The target was a coiled-coil protein from Legionella: MPLFTWGTLHEIGVVLSGWELNNLIKLNITLGSHFLNLENRLIAAEDEMQLLKQSNAQALTPEEQKRLEELKRTINNIDSEKKRCVPELNLISRLIETKKNQEQYWENLNLKKESQFNPGAGG

The starting binder was this nanobody, numbered sequentially along its chain rather than by an antibody scheme: DVQLQESGGGLVQAGGSLRLSCAASGSISSFYSAGWWRQAPGKEREFVARIIGGIIKSLADSVKGRFTISIDSAENTLALQMNRLKPEDTAVYYCFASRSRSYWGQGTQVTVSS

Folding the sequences together gives this model.
Amino acid sequence: MPLFTWGTLHEIGVVLSGWELNNLIKLNITLGSHFLNLENRLIAAEDEMQLLKQSNAQALTPEEQKRLEELKRTINNIDSEKKRCVPELNLISRLIETKKNQEQYWENLNLKKESQFNPGAGG
Amino acid sequence: DVQLQESGGGLVQAGGSLRLSCAASGSISSFYSAGWWRQAPGKEREFVARIIGGIIKSLADSVKGRFTISIDSAENTLALQMNRLKPEDTAVYYCFASRSRSYWGQGTQVTVSS
């Protein structure tokens, strides 16, 4: 389930700030894939609309007009969903970056301690 | 309304690099998404890379680690740096920008010879 359906951006941020880095990365991949699916569906709907217009030199049949209205609704729904996804993806990306920076900082401190300790050198 | 113009395509040997640029007539950072798609002969268009909200970068698995996407706000251009190119990267590369609808450039040919 996409996160944009269960809370305000602030509420989502509070919950996610407590997540492990790996789980945030998995969530980011899932939502990114969903966004790409939305873009694919938009492109397909636009392509079909273009074909309907090209194939009809005269007025559309009732069936073709019904399909055109379905495509318009699909495009509007996709636009609405993309509007909701963008702030959530931005939030998750910032949380991931924050946690990566924290882990890199501690890893660098550990490498400095290991270099100074150097148990193999006896020295 | 929005016009997108690609540049930087061409012929390059495998292992080489190319940098594609896309100039926009409107602010590229104002779109929900901006990015690159490609189409090889006989294949469907496929996603390459995008920036969502001007911040979030996403790349297709096939190009991760080799391609980098960026926006130059001062020049209002979208760029795709392509390193360690493979013959499989041969395609027409399209700039796109997306809000309620998709906007596409005319495409620029990238050919990677073995």

All structures and effects described here were computed, with each predicted complex judged at its interface, and none was measured.

The first design changed the binder's A to E at position 34 in CDR1, and G to D at 53 and I to Y at 56 in CDR2. What these mutations did, basically, was boost predicted binding. G53 had only grazed the target's V86, whereas D53 packed against it and hydrogen-bonded to N90. Y56 kept isoleucine's contact with target L89 and traded S93 for N28 and G32, spanning two helical segments. Position 34 made no stable contact either way. The CDR2 changes seemed the likelier contributors, and all three were carried forward.

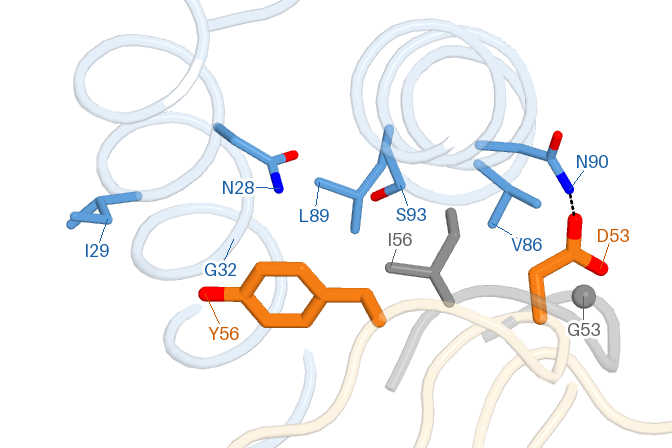
I to Y at 56 and G to D at 53 near target N28, G32, V86, L89 and N90, with old side chains gray, new ones orange and target residues blue. Dashes in these pictures mark polar contacts in a single prediction; the text goes by what most predictions agree on, which may be fewer bonds.

Next came S to R at position 33 in CDR1, with R to P at 99 and S to I at 102 in CDR3. Introduced into the running best, they severely impaired predicted binding. S33 had hydrogen-bonded to target E39, the backbone of R99 to K82, and S102 to E46. Proline has no backbone NH and isoleucine no hydroxyl, so polar contacts may have been lost, but the variant could not be placed reliably enough to tell.

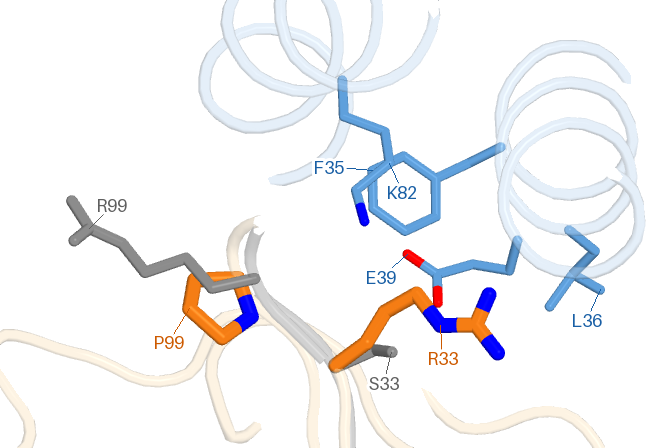
S to R at 33 and R to P at 99, overlaid on the earlier pose near target F35, L36, E39 and K82.

Another design combined S to W at position 58 in CDR2 with F to L at 96 and S to G at 100 in CDR3. On this prediction, the set made binding stronger. S58 had hardly reached target L36, while the broad indole of W58 lay against N28, I29 and G32, where glycine leaves room for a ring. L96 only brushed target E39, whereas phenylalanine had packed on I43, and G100 replaced packing against D79 with a backbone hydrogen bond. The mutations could not be credited separately here, and all joined the running best.

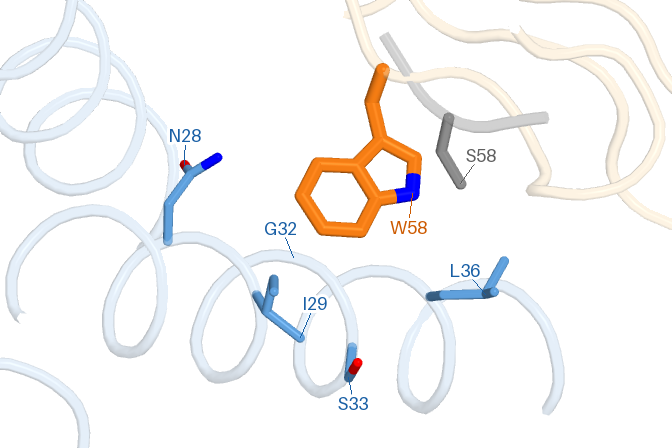
S to W at 58, with target N28, I29, G32, S33 and L36.

Then R went to Y at position 50 in CDR2. This alone boosted predicted binding. Arginine had packed on target F35 and formed a salt bridge with E39. Tyrosine gave up the salt bridge but packed on both F35 and L36 and hydrogen-bonded to the backbone of G32, while the binder's Y56 gained a hydrogen bond to N28. A ring with a polar tip apparently suited this hydrophobic patch better than a charge did. Y50 was kept in the running best.

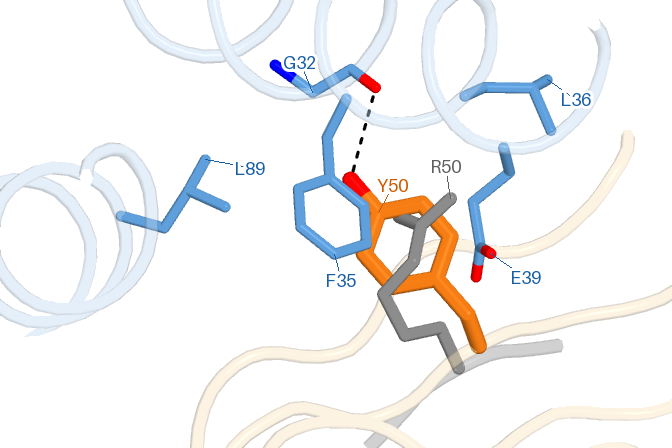
R to Y at 50, with target G32, F35, L36 and E39.

The following design had Y to Q at position 32 in CDR1, D to S at 53 and R to K at 101 in CDR3. Together they badly impaired modelled binding. Q32 still hydrogen-bonded to target D79 but lost tyrosine's packing against D79, K82, K83 and V86. S53 preserved the bond to N90, and position 101 was peripheral with either residue. The lost packing was the most plausible cause, though it was not isolated.

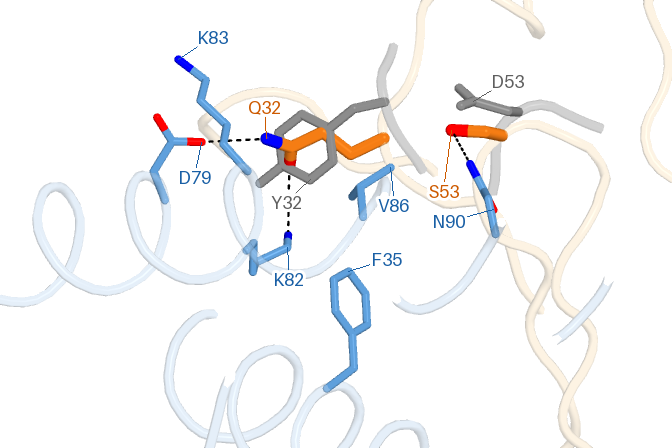
Y to Q at 32 and D to S at 53, with target D79, K82, K83, V86 and N90.

Y to F at position 32, on its own, made predicted binding weaker. The ring still lay against target K82 and K83, but without the hydroxyl there was no hydrogen bond to D79, and the packing on D79 and V86 went too. The polar tip probably helped seat the whole side chain.

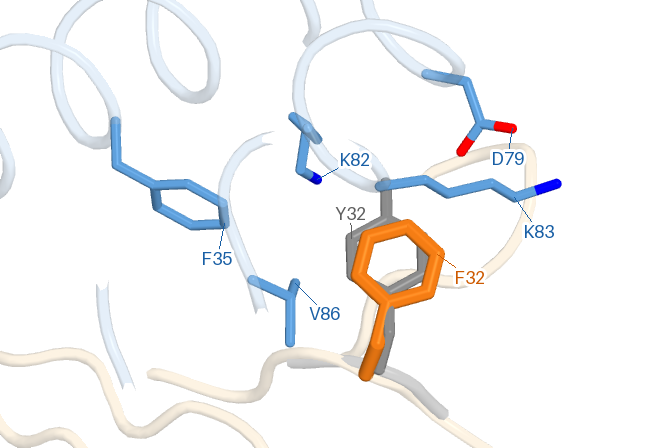
Y to F at 32, with target D79, K82, K83 and V86.

What Y to I at position 50 did was reduce predicted binding. Isoleucine packed on target E39 instead of F35 and L36, and could not hydrogen-bond to the G32 backbone. The binder's Y32 also lost its hold on D79 and K82, which suggested that position 50 influenced how the wider interface sat.

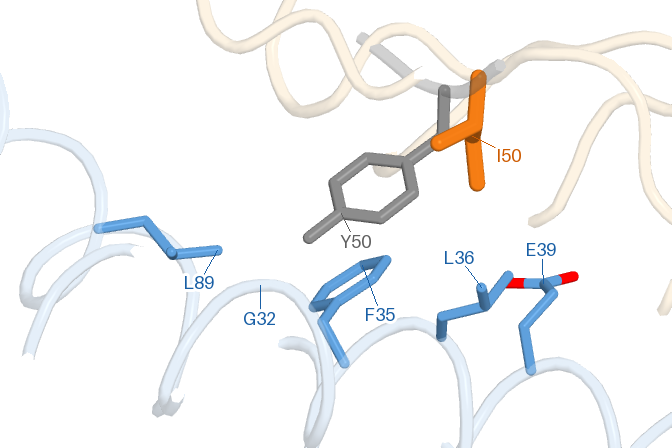
Y to I at 50, with target G32, F35, L36 and E39.

Introduced at the same site, Y to W at position 50 greatly impaired predicted binding. Tryptophan packed on target F35, L36 and E39 but missed the hydrogen bond to G32, and the binder's Y32 lost contacts with D79, K82 and V86. Aromatic bulk was evidently not enough, and tyrosine's shape and hydroxyl seemed to matter.

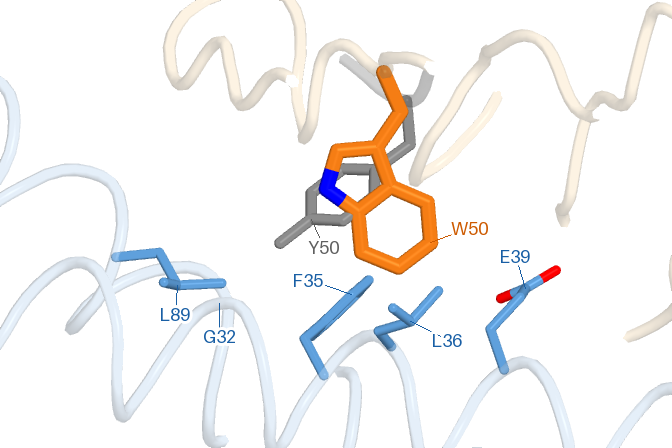
Y to W at 50, with target G32, F35, L36 and E39.

The next design carried Y to R at position 32, D to K at 53 and L to P at 96. On this prediction, binding became much weaker. R32 packed only on target K83, K53 exchanged the N90 hydrogen bond for contact with V86, and P96 lost leucine's packing on E39 and I43. Hydrogen bonds from the binder's S98, G100 and S102 also disappeared. Proline may have distorted the base of CDR3, although the other mutations could have contributed.

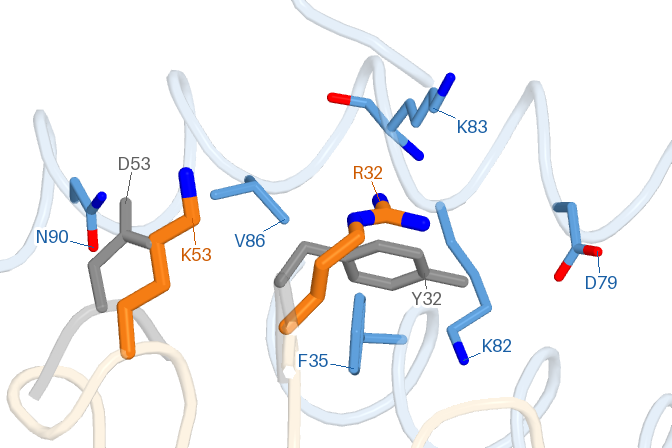
Y to R at 32 and D to K at 53, with target D79, K82, K83, V86 and N90.

I to V at position 52 in CDR2 came with Y to W at 56 and G to P at 100. Their effect was a large drop in predicted binding. V52 retained isoleucine's contacts with target F35, V86 and L89. W56 kept a hydrogen bond to N28 but lost the one to its backbone, and P100 packed on D79 without glycine's backbone hydrogen bond, presumably for lack of an NH. The binder's Y32 also let go of D79 and K82, so the loss could not be pinned on one site.

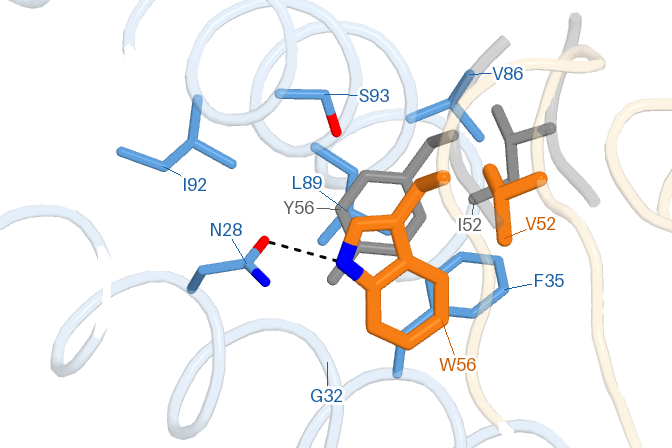
Y to W at 56 and I to V at 52, with target N28, G32, F35, V86 and L89.

When introduced alone, S to Y at position 33 impaired predicted binding. Serine had packed on target F35, and tyrosine added E39, but the binder's Y32 lost its packing on D79 and I52 its packing on L89. The larger side chain may have nudged its neighbours out of place.

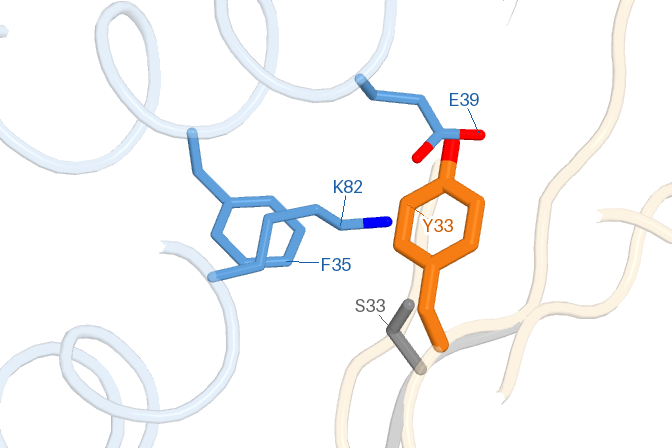
S to Y at 33, with target F35, E39 and K82.

Back at position 50, Y to V made binding much weaker in the prediction. Valine only skimmed target E39, losing the packing on F35 and L36 and the bond to G32, and the binder's Y32 again came away from D79 and K82. Valine was probably too short to fill the site, consistent with the milder loss for the longer isoleucine.

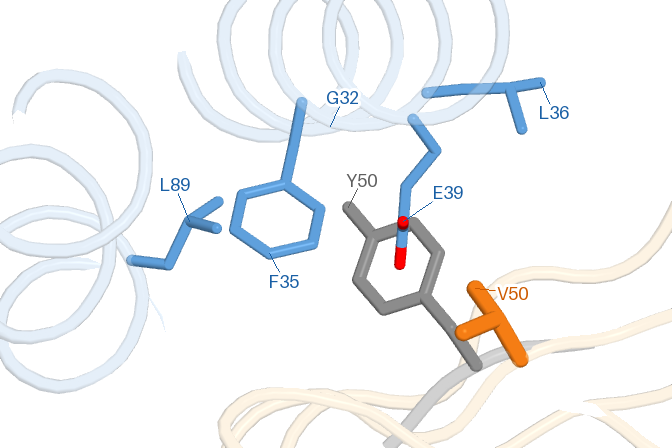
Y to V at 50, with target G32, F35, L36 and E39.

What R to F at position 99 did, basically, was leave predicted binding about as it was. Both residues made only glancing contact with target D79, so this side chain apparently contributed little. The running best kept its arginine.

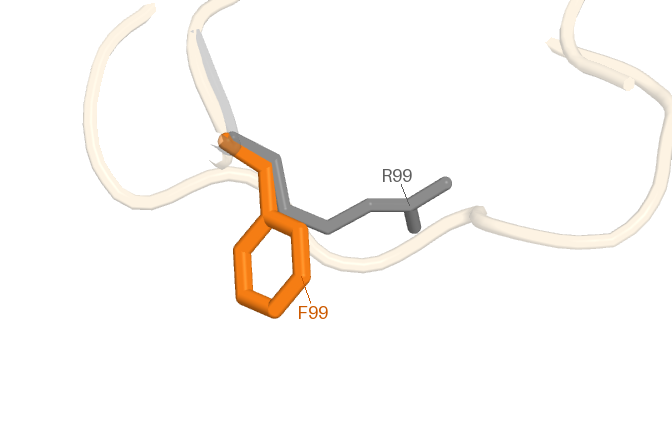
R to F at 99, with no target residue near enough to be drawn.

A further design combined Y to A at position 32, S to P at 33 and S to E at 98 in CDR3. In this binder they severely impaired predicted binding. Y32 had bonded to target D79 and packed along that helix, S33 had touched F35, and S98 had hydrogen-bonded to K82. Removing the ring and constraining the CDR1 backbone were plausible causes, but no trustworthy pose emerged, so the new contacts were unknown.

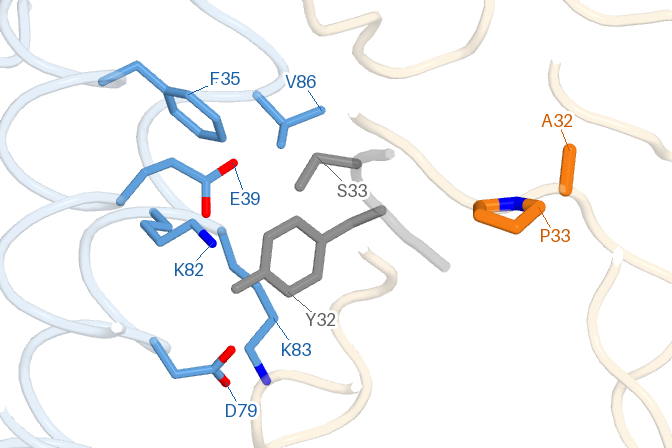
Y to A at 32 and S to P at 33, overlaid on the earlier pose near target F35, D79, K82, K83 and V86.

I to V at position 52 appeared again, now with D to Y at 53 and G to F at 100. On this prediction, the combination made binding far weaker. V52 kept the same partners, Y53 packed on target V86 and N90 but lost the hydrogen bond, and F100 merely brushed D79 and K83 in place of glycine's backbone bond. The binder's Y32 lost D79 and K82 as well. Bulk at 100 may have disturbed that corner, though valine at 52 was never tested separately.

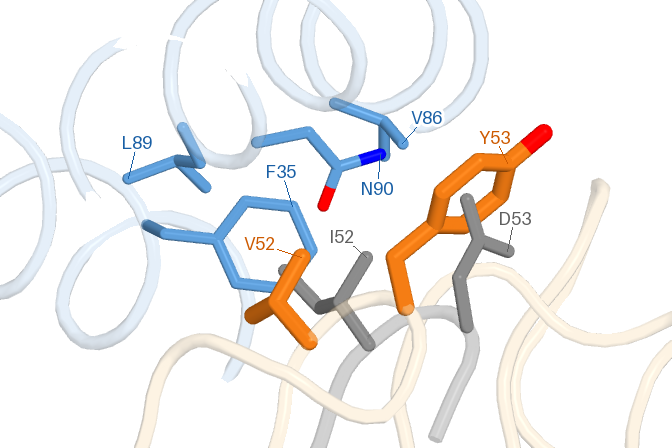
I to V at 52 and D to Y at 53, with target F35, V86, L89 and N90.

W to S at position 58, restoring the starting residue, reduced predicted binding. Tryptophan had covered target I29 and G32, whereas serine made no lasting contact, and the binder's Y56 lost a hydrogen bond to N28. New bonds from binder S33 and S98 to target E39 did not compensate. This isolated a contribution from W58, most likely through packing.

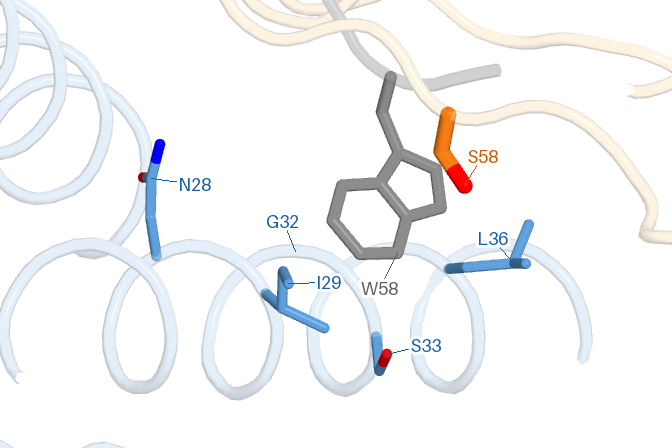
W to S at 58, with target N28, I29, G32, S33 and L36.

Y to R at position 32 was also paired with D to N at 53 and R to L at 99. Introduced together, they had essentially no effect on predicted binding, and the running best stood. This time R32 formed a salt bridge with target D79 and packed on K82, K83 and V86, much as tyrosine had. N53 lost the N90 bond and only grazed V86, while L99 stayed peripheral. Arginine could therefore apparently serve at 32, which pointed to its companion mutations in the earlier loss.

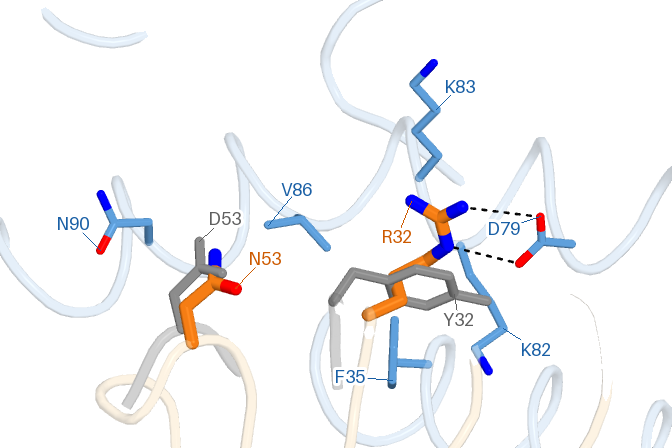
Y to R at 32 and D to N at 53, with target D79, K82, K83, V86 and N90.

The best design overall was the one that introduced Y50, which also carried E34, D53, Y56, W58, L96 and G100. It was predicted to bind far better than the start, with a confidently modelled interface.

Its sequence was: DVQLQESGGGLVQAGGSLRLSCAASGSISSFYSEGWWRQAPGKEREFVAYIIDGIYKWLADSVKGRFTISIDSAENTLALQMNRLKPEDTAVYYCLASRGRSYWGQGTQVTVSS

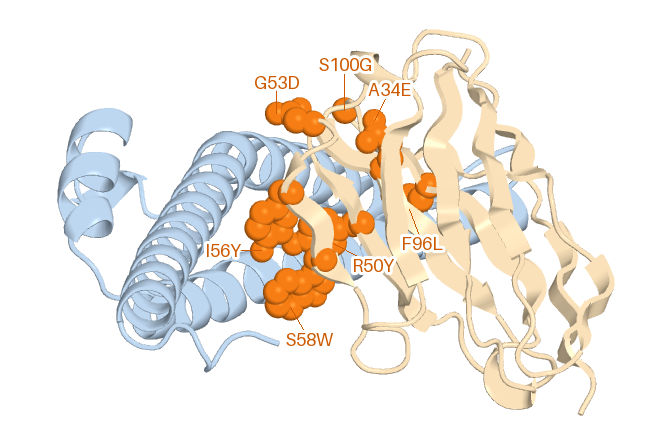
The final complex, with the target pale blue, the binder pale orange and side chains that differ from the start as orange spheres.

The predictions favored a binder that covered the target's hydrophobic helical surface with rings and secured them with polar bonds. The clearest preference was for tyrosine at binder position 50, packed on target F35 and L36 and bonded to the G32 backbone. Position 32 needed a side chain that both engaged target D79 and lay along K82, K83 and V86, as tyrosine did and arginine could in one combination. Tryptophan was favored at 58, over target I29 and G32. Y56 and I52 bridged the helices, and D53 bonded to target N90, though none of these was tested alone and the N90 bond appeared dispensable in one design.

Around this core, the favored model had small residues at 33, 98, 100 and 102, with the last three bonding to target K82, D79 and E46, respectively. The binder's L96 packed on target E39 and I43, its framework W37, F47 and W104 covered I43 and L36, and its R45 paired with D47. Position 99 tolerated hydrophobic replacements. The predictions argued against aliphatic residues or tryptophan at 50, losing the polar tip at 32, bulk at 33 and serine at 58. Prolines in CDR1 or CDR3 and a large residue at 100 also looked unfavorable, although they were only seen alongside other mutations.